# An antibody Fv against mycoredoxin

The target is mycoredoxin from Chloroflexota: MKNNITIYGAYWCPDCRRSKRFLSEYQIAYNWIDIEQDDEARAYVEKLNHGKRIIPTITFGDGSFLVEPSNAELAKKLNLATQDAHSFHDVTIIGAGRPG

The starting Fv, numbered sequentially along each chain: VH: EVKLHQSGAELVNPGASVKISCKAPGYTFTKSYMEWVKQRPGHGLEWIGEIQPEKGKINYNEKFKDKATFTADTSSNTAYMQLSSLTSDDSAVYYCAKMSEGYWGQGTTVTVSS VL: DIELTQSPSSMYASLGERVTITCKASQDILDYLNWFQQKPGKSPKTLIYHADKLGDGVPSRFSGSGSGQDYSLIISSLEFEDMGIYYCLQALDTPFTFGGGTKLELK

Predicted starting complex, target first:
């Protein structure tokens, strides 16, 4: 499952909020794990980040992960067609029919 | 229990400025946003904007961009909002909040005399 | 801007009654919905954050539910100290916006 996506983060984290919004706008399903309420998840995030608690940490079904990715980095990772209008508009101009 | 402590009430003349302070506990002050909110009877609650103290990132509600100015002092864990060119419409209770953490200040009443 | 429509605008309820207040967003807000209570002359007090997470020190009779565009605050058994005004707030996207409030009065 190439799209088994998990976002490790916290409610207070603006970058986590940005990544959740981006994936949702492209209708991409993801799992959300709040590391402030899950000691094992927190330890896992620290393991991936050389002992540092860096969020969002986003894992993918192929075993790879991204740390604090931009929307452009997420788009590239997921091979999405994006326009240079995301995060500058209320509405995505491109993206109709994104894989779910 | 109030986690954010705001400066006291202000009685000011039209055309003046005021600066409201908001002191947070000494933990994640710098990384999360400090929000500012206006409350008047009959006008509900209005989000004025926010500042992220560490990076100095600021987002103003367009309605308030020419009224409010945000600053922060990370050494004292204190955020500030300055309101300029005061009119009777600026008479309100102003709150600071860390909405992502659910903290609210006790409010600062600003009264603009006529 | 994301609009929040809160219902009802006011209500009367009896002690021990189950109270439900609703908040509908104009678009999906990804569970970034807070509920807070305000009593006359007092600062707001957060009850629920992230749609269903209970705030620190908040009695367990308060709960939140919902997702997407439709959210609810539930008071399982009304107590006298629960009188006041209840607001929803979306914290997904700026400008953050508030519901119009629900005034809860004892019958």
């Amino acid at each position: 499952m190439k799209n088994n996506i998990t976002i490790y983060g916290a409610y207070w984290c603006p970058d986590c909020r940005r990544s959740k919004r981006f994936l949702s706008e492209y209708q991409i399903a993801y799992n959300w794990i709040d590391i402030e309420q899950d000691d094992e998840a927190r330890a896992y995030v620290e393991k991936l980040n050389h002992g540092k608690r860096i969020i969002p940490t986003i894992t993918f079904g192929d075993g790879s992960f991204l740390v604090e990715p931009s929307n452009a980095e997420l788009a590239k990772k997921l091979n999405l067609a994006t326009q240079d209008a995301h995060s500058f508009h209320d509405v995505t101009i491109i993206g109709a029919g994104r894989p779910g | 229990e109030v986690k954010l402590h705001q400066s006291g009430a202000e009685l000011v003349n039209p055309g003046a400025s005021v600066k409201i302070s908001c002191k947070a506990p000494g933990y994640t002050f710098t990384k999360s946003y400090m929000e500012w909110v206006k409350q008047r009877p009959g006008h509900g609650l209005e989000w004025i904007g926010e500042i992220q103290p560490e990076k100095g990132k600021i987002n103003y509600n367009e309605k308030f961009k020419d009224k409010a100015t945000f600053t922060a002092d990370t050494s004292s864990n204190t955020a500030y909002m300055q309101l300029s060119s005061l009119t009777s419409d600026d008479s309100a209770v102003y709150y600071c909040a860390k909405m992502s953490e659910g903290y609210w200040g006790q409010g600062t009443t600003v009264t603009v005399s006529s | 801007d994301i609009e929040l429509t809160q219902s009802p605008s006011s209500m009367y309820a009896s002690l021990g009654e189950r109270v439900t207040i609703t908040c509908k967003a104009s678009q999906d807000i990804l569970d970034y919905l807070n509920w807070f209570q305000q009593k006359p002359g007092k600062s707001p007090k957060t009850l629920i954050y992230h749609a269903d997470k209970l705030g620190d020190g908040v009695p367990s009779r308060f709960s939140g539910s919902g997702s997407g565009q439709d959210y609810s605050l539930i008071i399982s058994s009304l107590e006298f100290e629960d009188m006041g005004i209840y607001y929803c707030l979306q914290a997904l996207d700026t400008p953050f916006t508030f519901g119009g409030g629900t005034k809860l009065e004892l019958k």

All structures and binding effects here were predicted by computation rather than measured.

## The CDR1 loops and light CDR3

The first candidate, light L33V in CDR1, was predicted to be neutral for binding. Leu33 had no stable contact, and Val33 only grazed target Tyr11 in a shifted pose. The starting design remained the running best.

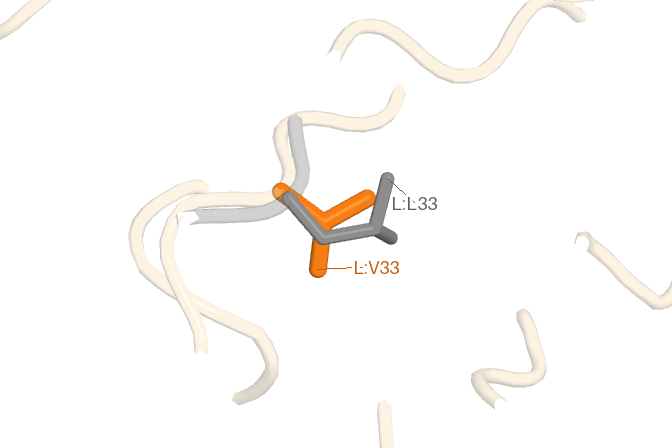
Light L33V, with no target residue near enough to draw; close-ups show old side chains in gray, new ones in orange and target residues in blue. Dashes in these pictures mark polar contacts in a single prediction; the text follows the consensus of the predictions, so the two can differ.

Against the running best, heavy Y33T in CDR1 won on predicted binding and was carried forward. Tyr33 had rested against target Pro14, which threonine only brushed. However, heavy Lys31 gained a salt bridge to target Glu36, and heavy Ser100 reached target Tyr11. The smaller side chain may have let its neighbours settle closer.

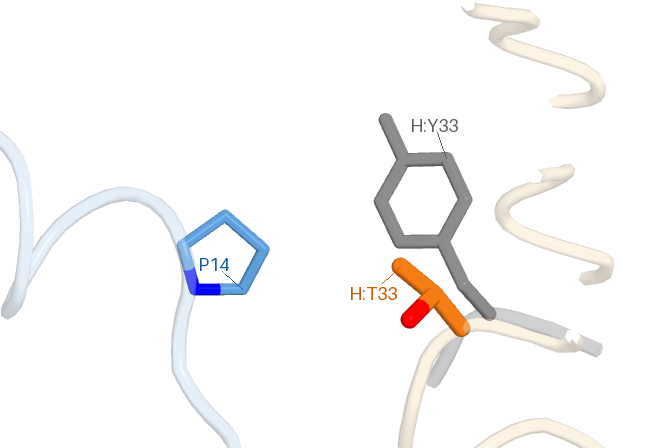
Heavy Y33T beside target Pro14.

Light Y32L was expected to lower affinity sharply and was dropped. Tyr32 lay against target Tyr11, Arg17 and Lys20, and hydrogen-bonded to the lysine. With leucine, the complex could not be modelled reliably. Losing both the ring and its polar tip probably removed an anchor.

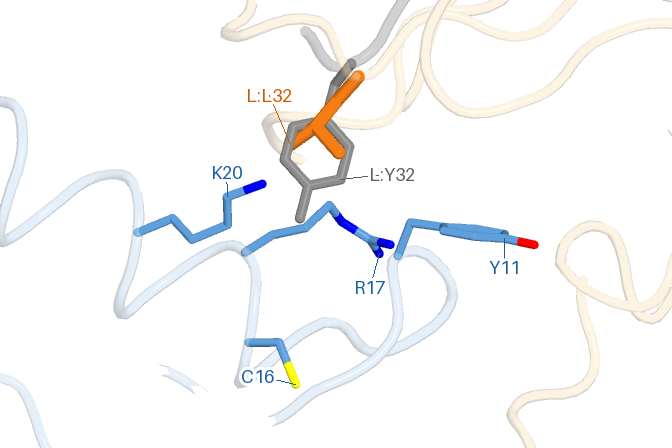
Light Y32L with target Tyr11, Cys16, Arg17 and Lys20.

For light Y32E/F96Q, the computed verdict was no change, and the pair was not kept. Glu32 lost target Tyr11 but stayed against Arg17 and formed a salt bridge with Lys20. In CDR3, Gln96 retained little of the phenylalanine's contact with target Arg17. As the binder shifted, heavy Lys55 and Lys57 paired with target Asp15, while heavy-chain contacts with target Tyr11 and Trp12 were lost. Unlike leucine, glutamate offered Lys20 a polar partner, which may explain the tolerance.

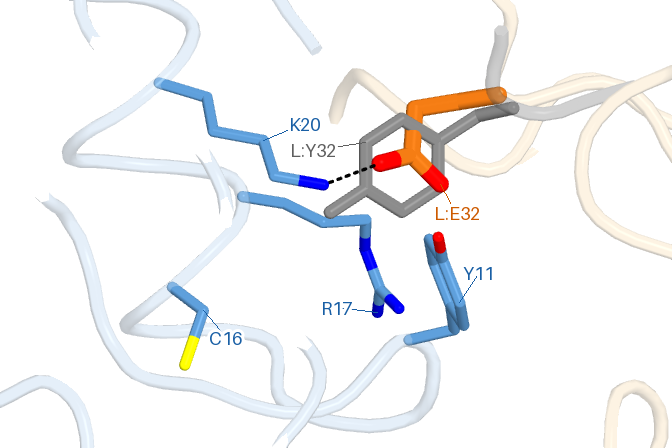
Light Y32E with target Tyr11, Cys16, Arg17 and Lys20.

Light L92D in CDR3 was modelled as destabilizing for binding and was discarded. Aspartate preserved the backbone hydrogen bond to target Arg17 and added a salt bridge to Arg21, while heavy Lys55 paired with target Asp15. Yet light Tyr32 no longer lay against target Lys20. Exposed salt bridges compete with water and may not have repaid that loss.

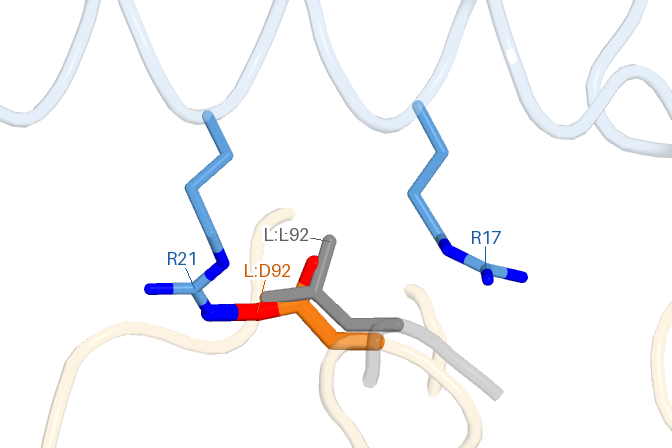
Light L92D near target Arg17 and Arg21.

## The heavy loops around target Trp12 and Pro14

Heavy Q52W in CDR2 beat the running best in predicted binding and replaced it. Glutamine had only skimmed target Pro14, whereas tryptophan settled against it, as aromatic rings often do with proline. In the adjusted pose, heavy Thr33 also met Pro14 and heavy Lys57 paired with target Asp15. The links from heavy Lys31 to target Glu36 and heavy Ser100 to target Tyr11 were lost.

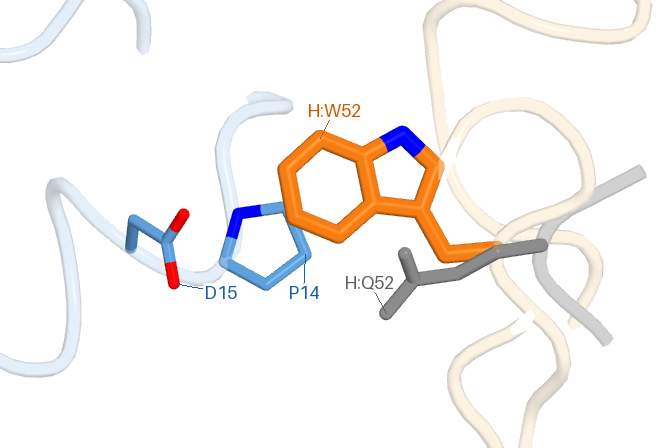
Heavy Q52W near target Pro14 and Asp15.

Heavy W52V/light K53H was expected to lower affinity and was set aside. Valine still met target Pro14, and His53 in light CDR2 made a faint new contact with target Gln37. Heavy Thr33 traded its Pro14 contact for a hydrogen bond to the backbone of target Trp12. Valine's smaller surface was a plausible cause, though neither change was tested alone.

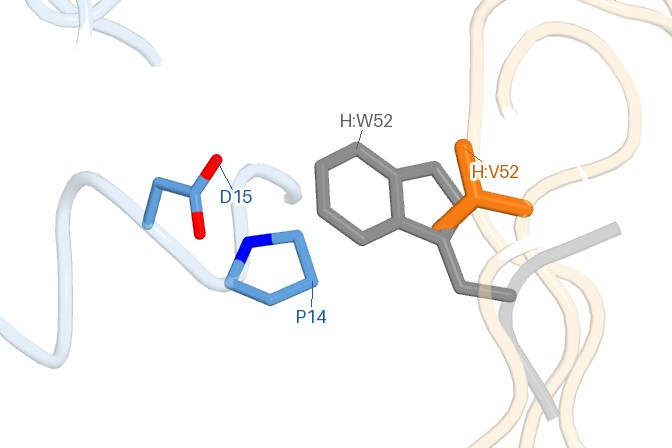
Heavy W52V near target Pro14 and Asp15.

With heavy F29S/E101Q, the predicted verdict was improvement, and both changes were carried forward. Position 29 in CDR1 made no lasting contact before or after. In CDR3, Gln101 lay against target Trp12, which glutamate had not done, and heavy Thr33 reached Trp12 too. A neutral amide may have suited that ring better than a charge, but the credit belonged to the pair.

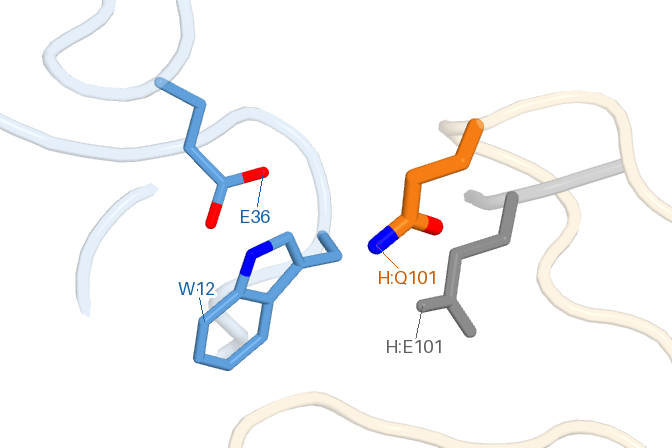
Heavy E101Q near target Trp12 and Glu36.

Heavy T33D/light D93L was computed to be strongly destabilizing for binding and was rejected. Asp33 lost target Trp12 and hardly reached Pro14. Leu93 in light CDR3 stayed against target Arg21 without the former salt bridge. The binder moved, gaining some light-chain contacts but separating heavy Glu50 from target Arg17 and heavy Trp52 from target Cys13. Placing a charge against the nonpolar Trp12 and Pro14 may have been costly.

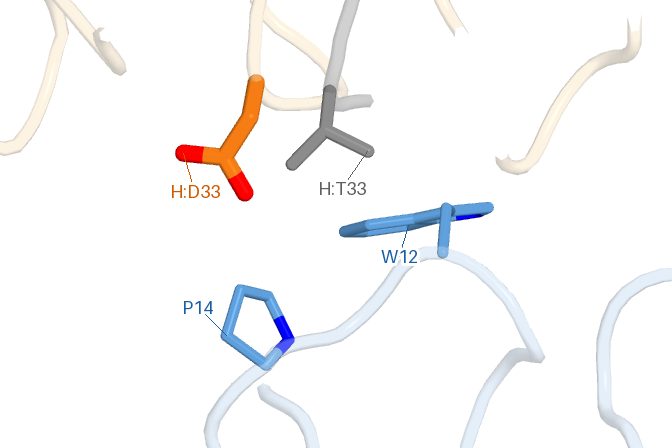
Heavy T33D beside target Trp12 and Pro14.

## The CDR3 loops and the edge of the interface

Heavy M99D/light D93I won on modelled binding and became the running best. Position 99 in heavy CDR3 had no stable contact with either side chain. Ile93 gave up the salt bridge but remained against target Arg21, now joined by light Leu30. Light Asn34 gained a hydrogen bond and close contact with target Tyr11, while heavy Gln101 left target Trp12. The salt bridge thus seemed dispensable, perhaps because arginine's long stem also accepts nonpolar neighbours.

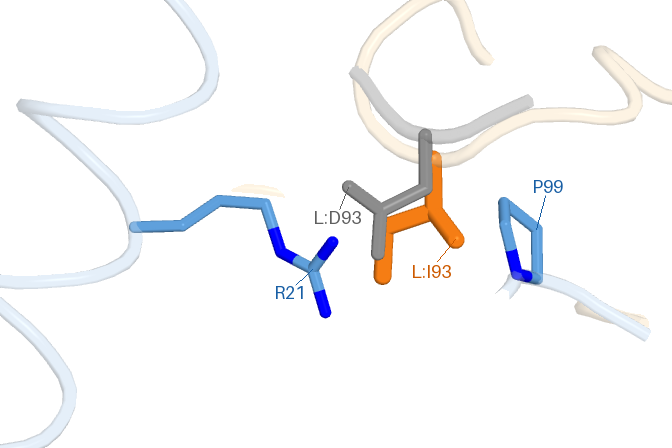
Light D93I with target Arg21 and Pro99.

Light D52N in CDR2 was expected to leave affinity intact and was not adopted. Neither residue engaged the target, so the charge apparently mattered little.

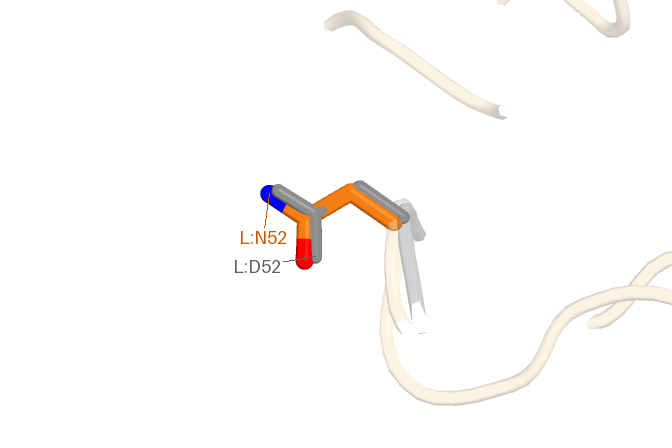
Light D52N, with no target residue near enough to draw.

For heavy T28I/light D52N, the predicted verdict was no change, and the running best stood. Position 28 in heavy CDR1, like light 52, stayed clear of the target, although heavy Trp52 picked up a contact with target Asp15.

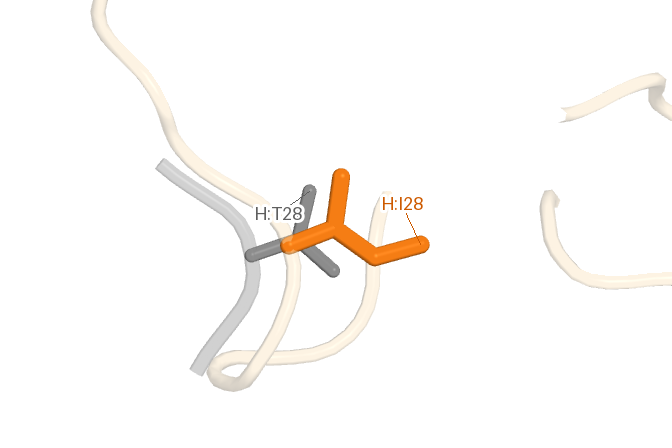
Heavy T28I, with no target residue near enough to draw.

## Around target Tyr11 and the Arg17 helix

Heavy E50W/light T94Y was modelled as neutral for binding and was not kept. In heavy CDR2, Trp50 exchanged the salt bridge to target Arg17 for contact with Pro14. Tyr94 in light CDR3 brushed both, where threonine had brushed only Arg17. Gains elsewhere, including a backbone hydrogen bond from light Ala91 to Arg17, may have offset lost heavy-chain contacts with target Trp12 and Cys13.

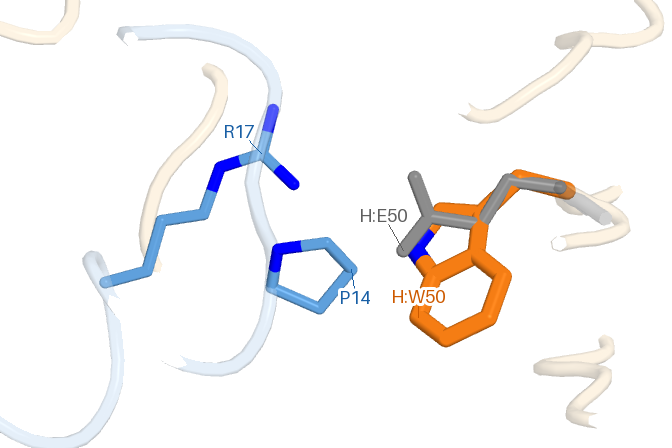
Heavy E50W near target Pro14 and Arg17.

Heavy K31E/S100T tied with the running best on predicted binding and was left behind. Lys31 had grazed target Trp12 and Arg53, whereas Glu31 made a backbone hydrogen bond with Arg53. In CDR3, Thr100 kept the serine's contact with target Tyr11 but lost Trp12, so gain and loss may have cancelled.

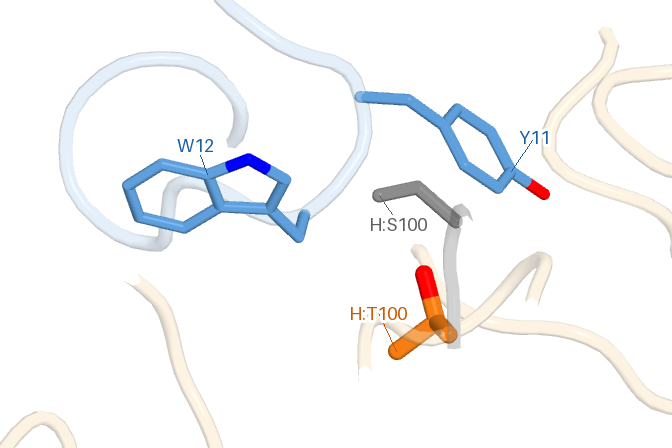
Heavy S100T with target Tyr11 and Trp12, the old binder laid onto the new pose.

Light L33I/Y49F was expected to preserve affinity and was not adopted. Position 33 still only skimmed target Tyr11. Framework Phe49 lay against Tyr11 as tyrosine had, suggesting that its hydroxyl was unnecessary. Light His50 reached target Trp32, and heavy Asp99 met target Trp12 but also approached the like-charged Glu36.

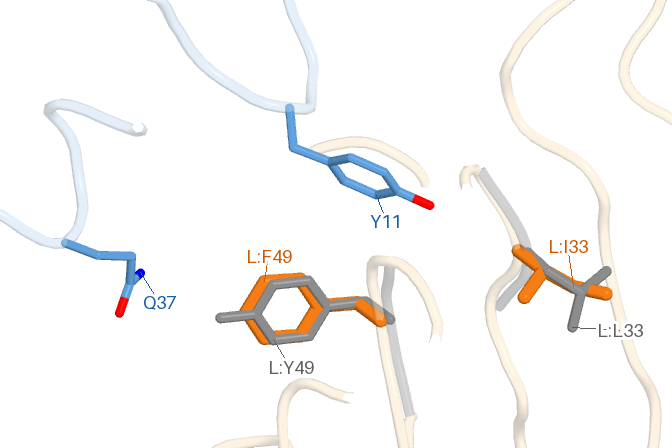
Light Y49F and L33I with target Tyr11 and Gln37.

With light L33G/L92R, the computed verdict was severe impairment, and the pair was dropped. Leu92 had rested against target Arg21, where arginine now set one positive charge beside another. Gly33 still grazed target Tyr11, but light His50 lost its backbone hydrogen bond to that residue, and light Leu30 left Arg21. Repulsion and a more flexible CDR1 could both have contributed.

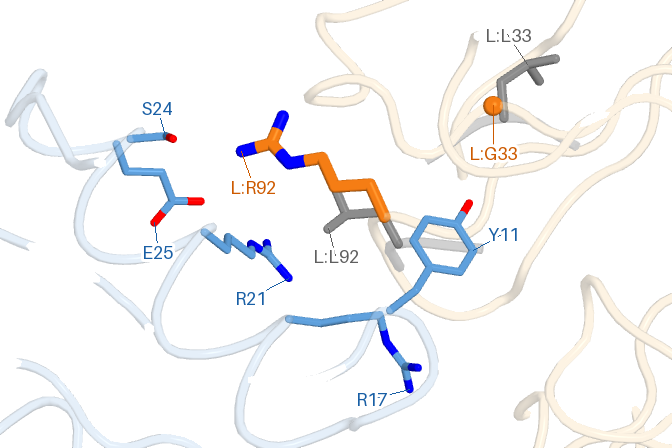
Light L92R and L33G with target Tyr11, Arg17, Arg21, Ser24 and Glu25.

Light Y32H was predicted to be neutral for binding and was not carried forward. Histidine stayed against target Tyr11 and Arg17 and hydrogen-bonded to Lys20, though it no longer lay along the lysine. The backbone hydrogen bond between light His50 and Tyr11 also lapsed. A smaller polar ring apparently covered most of tyrosine's role.

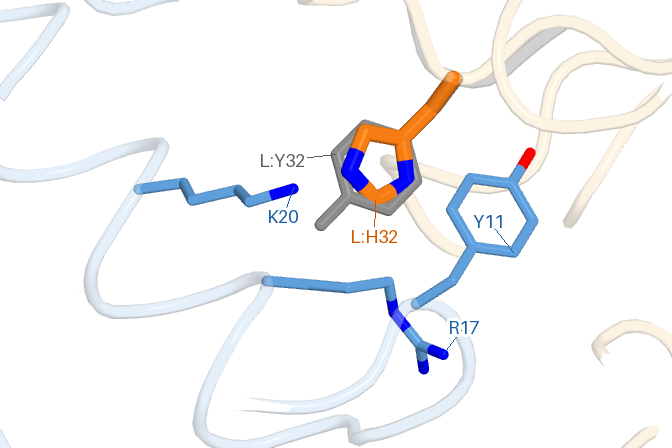
Light Y32H with target Tyr11, Arg17 and Lys20.

Against the running best, heavy T33S/D99R lost heavily on predicted binding and was discarded. Ser33 gave up target Trp12 and Pro14, while Arg99, replacing an aspartate without stable contacts, only brushed target Tyr11. Heavy Glu50 parted from target Arg17, and heavy Trp52 from target Cys13. Either the missing threonine methyl or the bulky new charge could have been responsible.

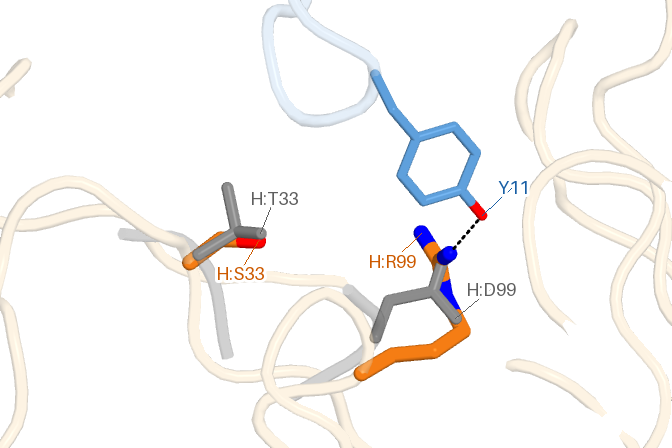
Heavy T33S and D99R with target Tyr11, the old binder laid onto the new pose.

## What the target asks of a binder

The best design overall carried heavy F29S/Y33T/Q52W/M99D/E101Q and light D93I. It was predicted to bind far better than the start, with a confidently modelled interface.

Its sequence: VH: EVKLHQSGAELVNPGASVKISCKAPGYTSTKSTMEWVKQRPGHGLEWIGEIWPEKGKINYNEKFKDKATFTADTSSNTAYMQLSSLTSDDSAVYYCAKDSQGYWGQGTTVTVSS VL: DIELTQSPSSMYASLGERVTITCKASQDILDYLNWFQQKPGKSPKTLIYHADKLGDGVPSRFSGSGSGQDYSLIISSLEFEDMGIYYCLQALITPFTFGGGTKLELK

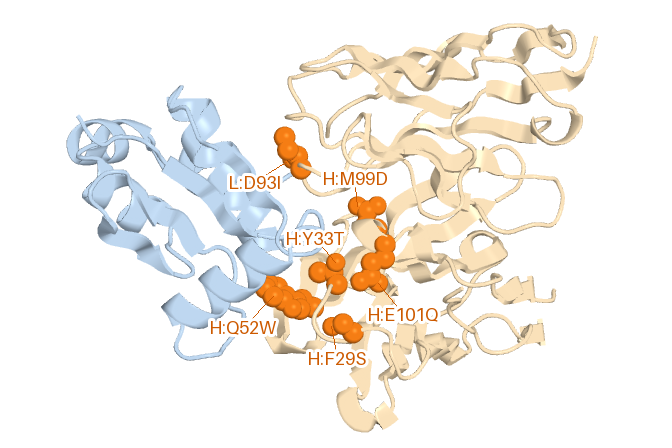
The final complex, with the target in pale blue, the binder in pale orange and side chains that differ from the start as orange spheres.

Around target Trp12, Cys13 and Pro14, the predictions favored a broad aromatic at heavy 52 and a compact threonine at heavy 33. Tyrosine at 33 did worse, and aspartate and serine each appeared in strongly unfavorable pairs.

Target Tyr11 was surrounded by heavy Ser100 and light Tyr32, Asn34, Tyr49 and His50, a mix of rings and hydrogen-bonding groups. At light 32, the predictions favored a polar group able to reach target Lys20: tyrosine, histidine or, in one paired change, glutamate.

Beside target Arg21, they favored the nonpolar light Leu30, Leu92 and Ile93. Salt bridges remained elsewhere, from heavy Glu50, Lys55 and Lys57 to target Arg17, Glu68 and Asp15 respectively, although the first could be traded for other contacts.

The predictions argued against leucine at light 32 and a charge at light 92. With less certainty, because they came in pairs, they also disfavored valine at heavy 52, glycine at light 33 and arginine at heavy 99.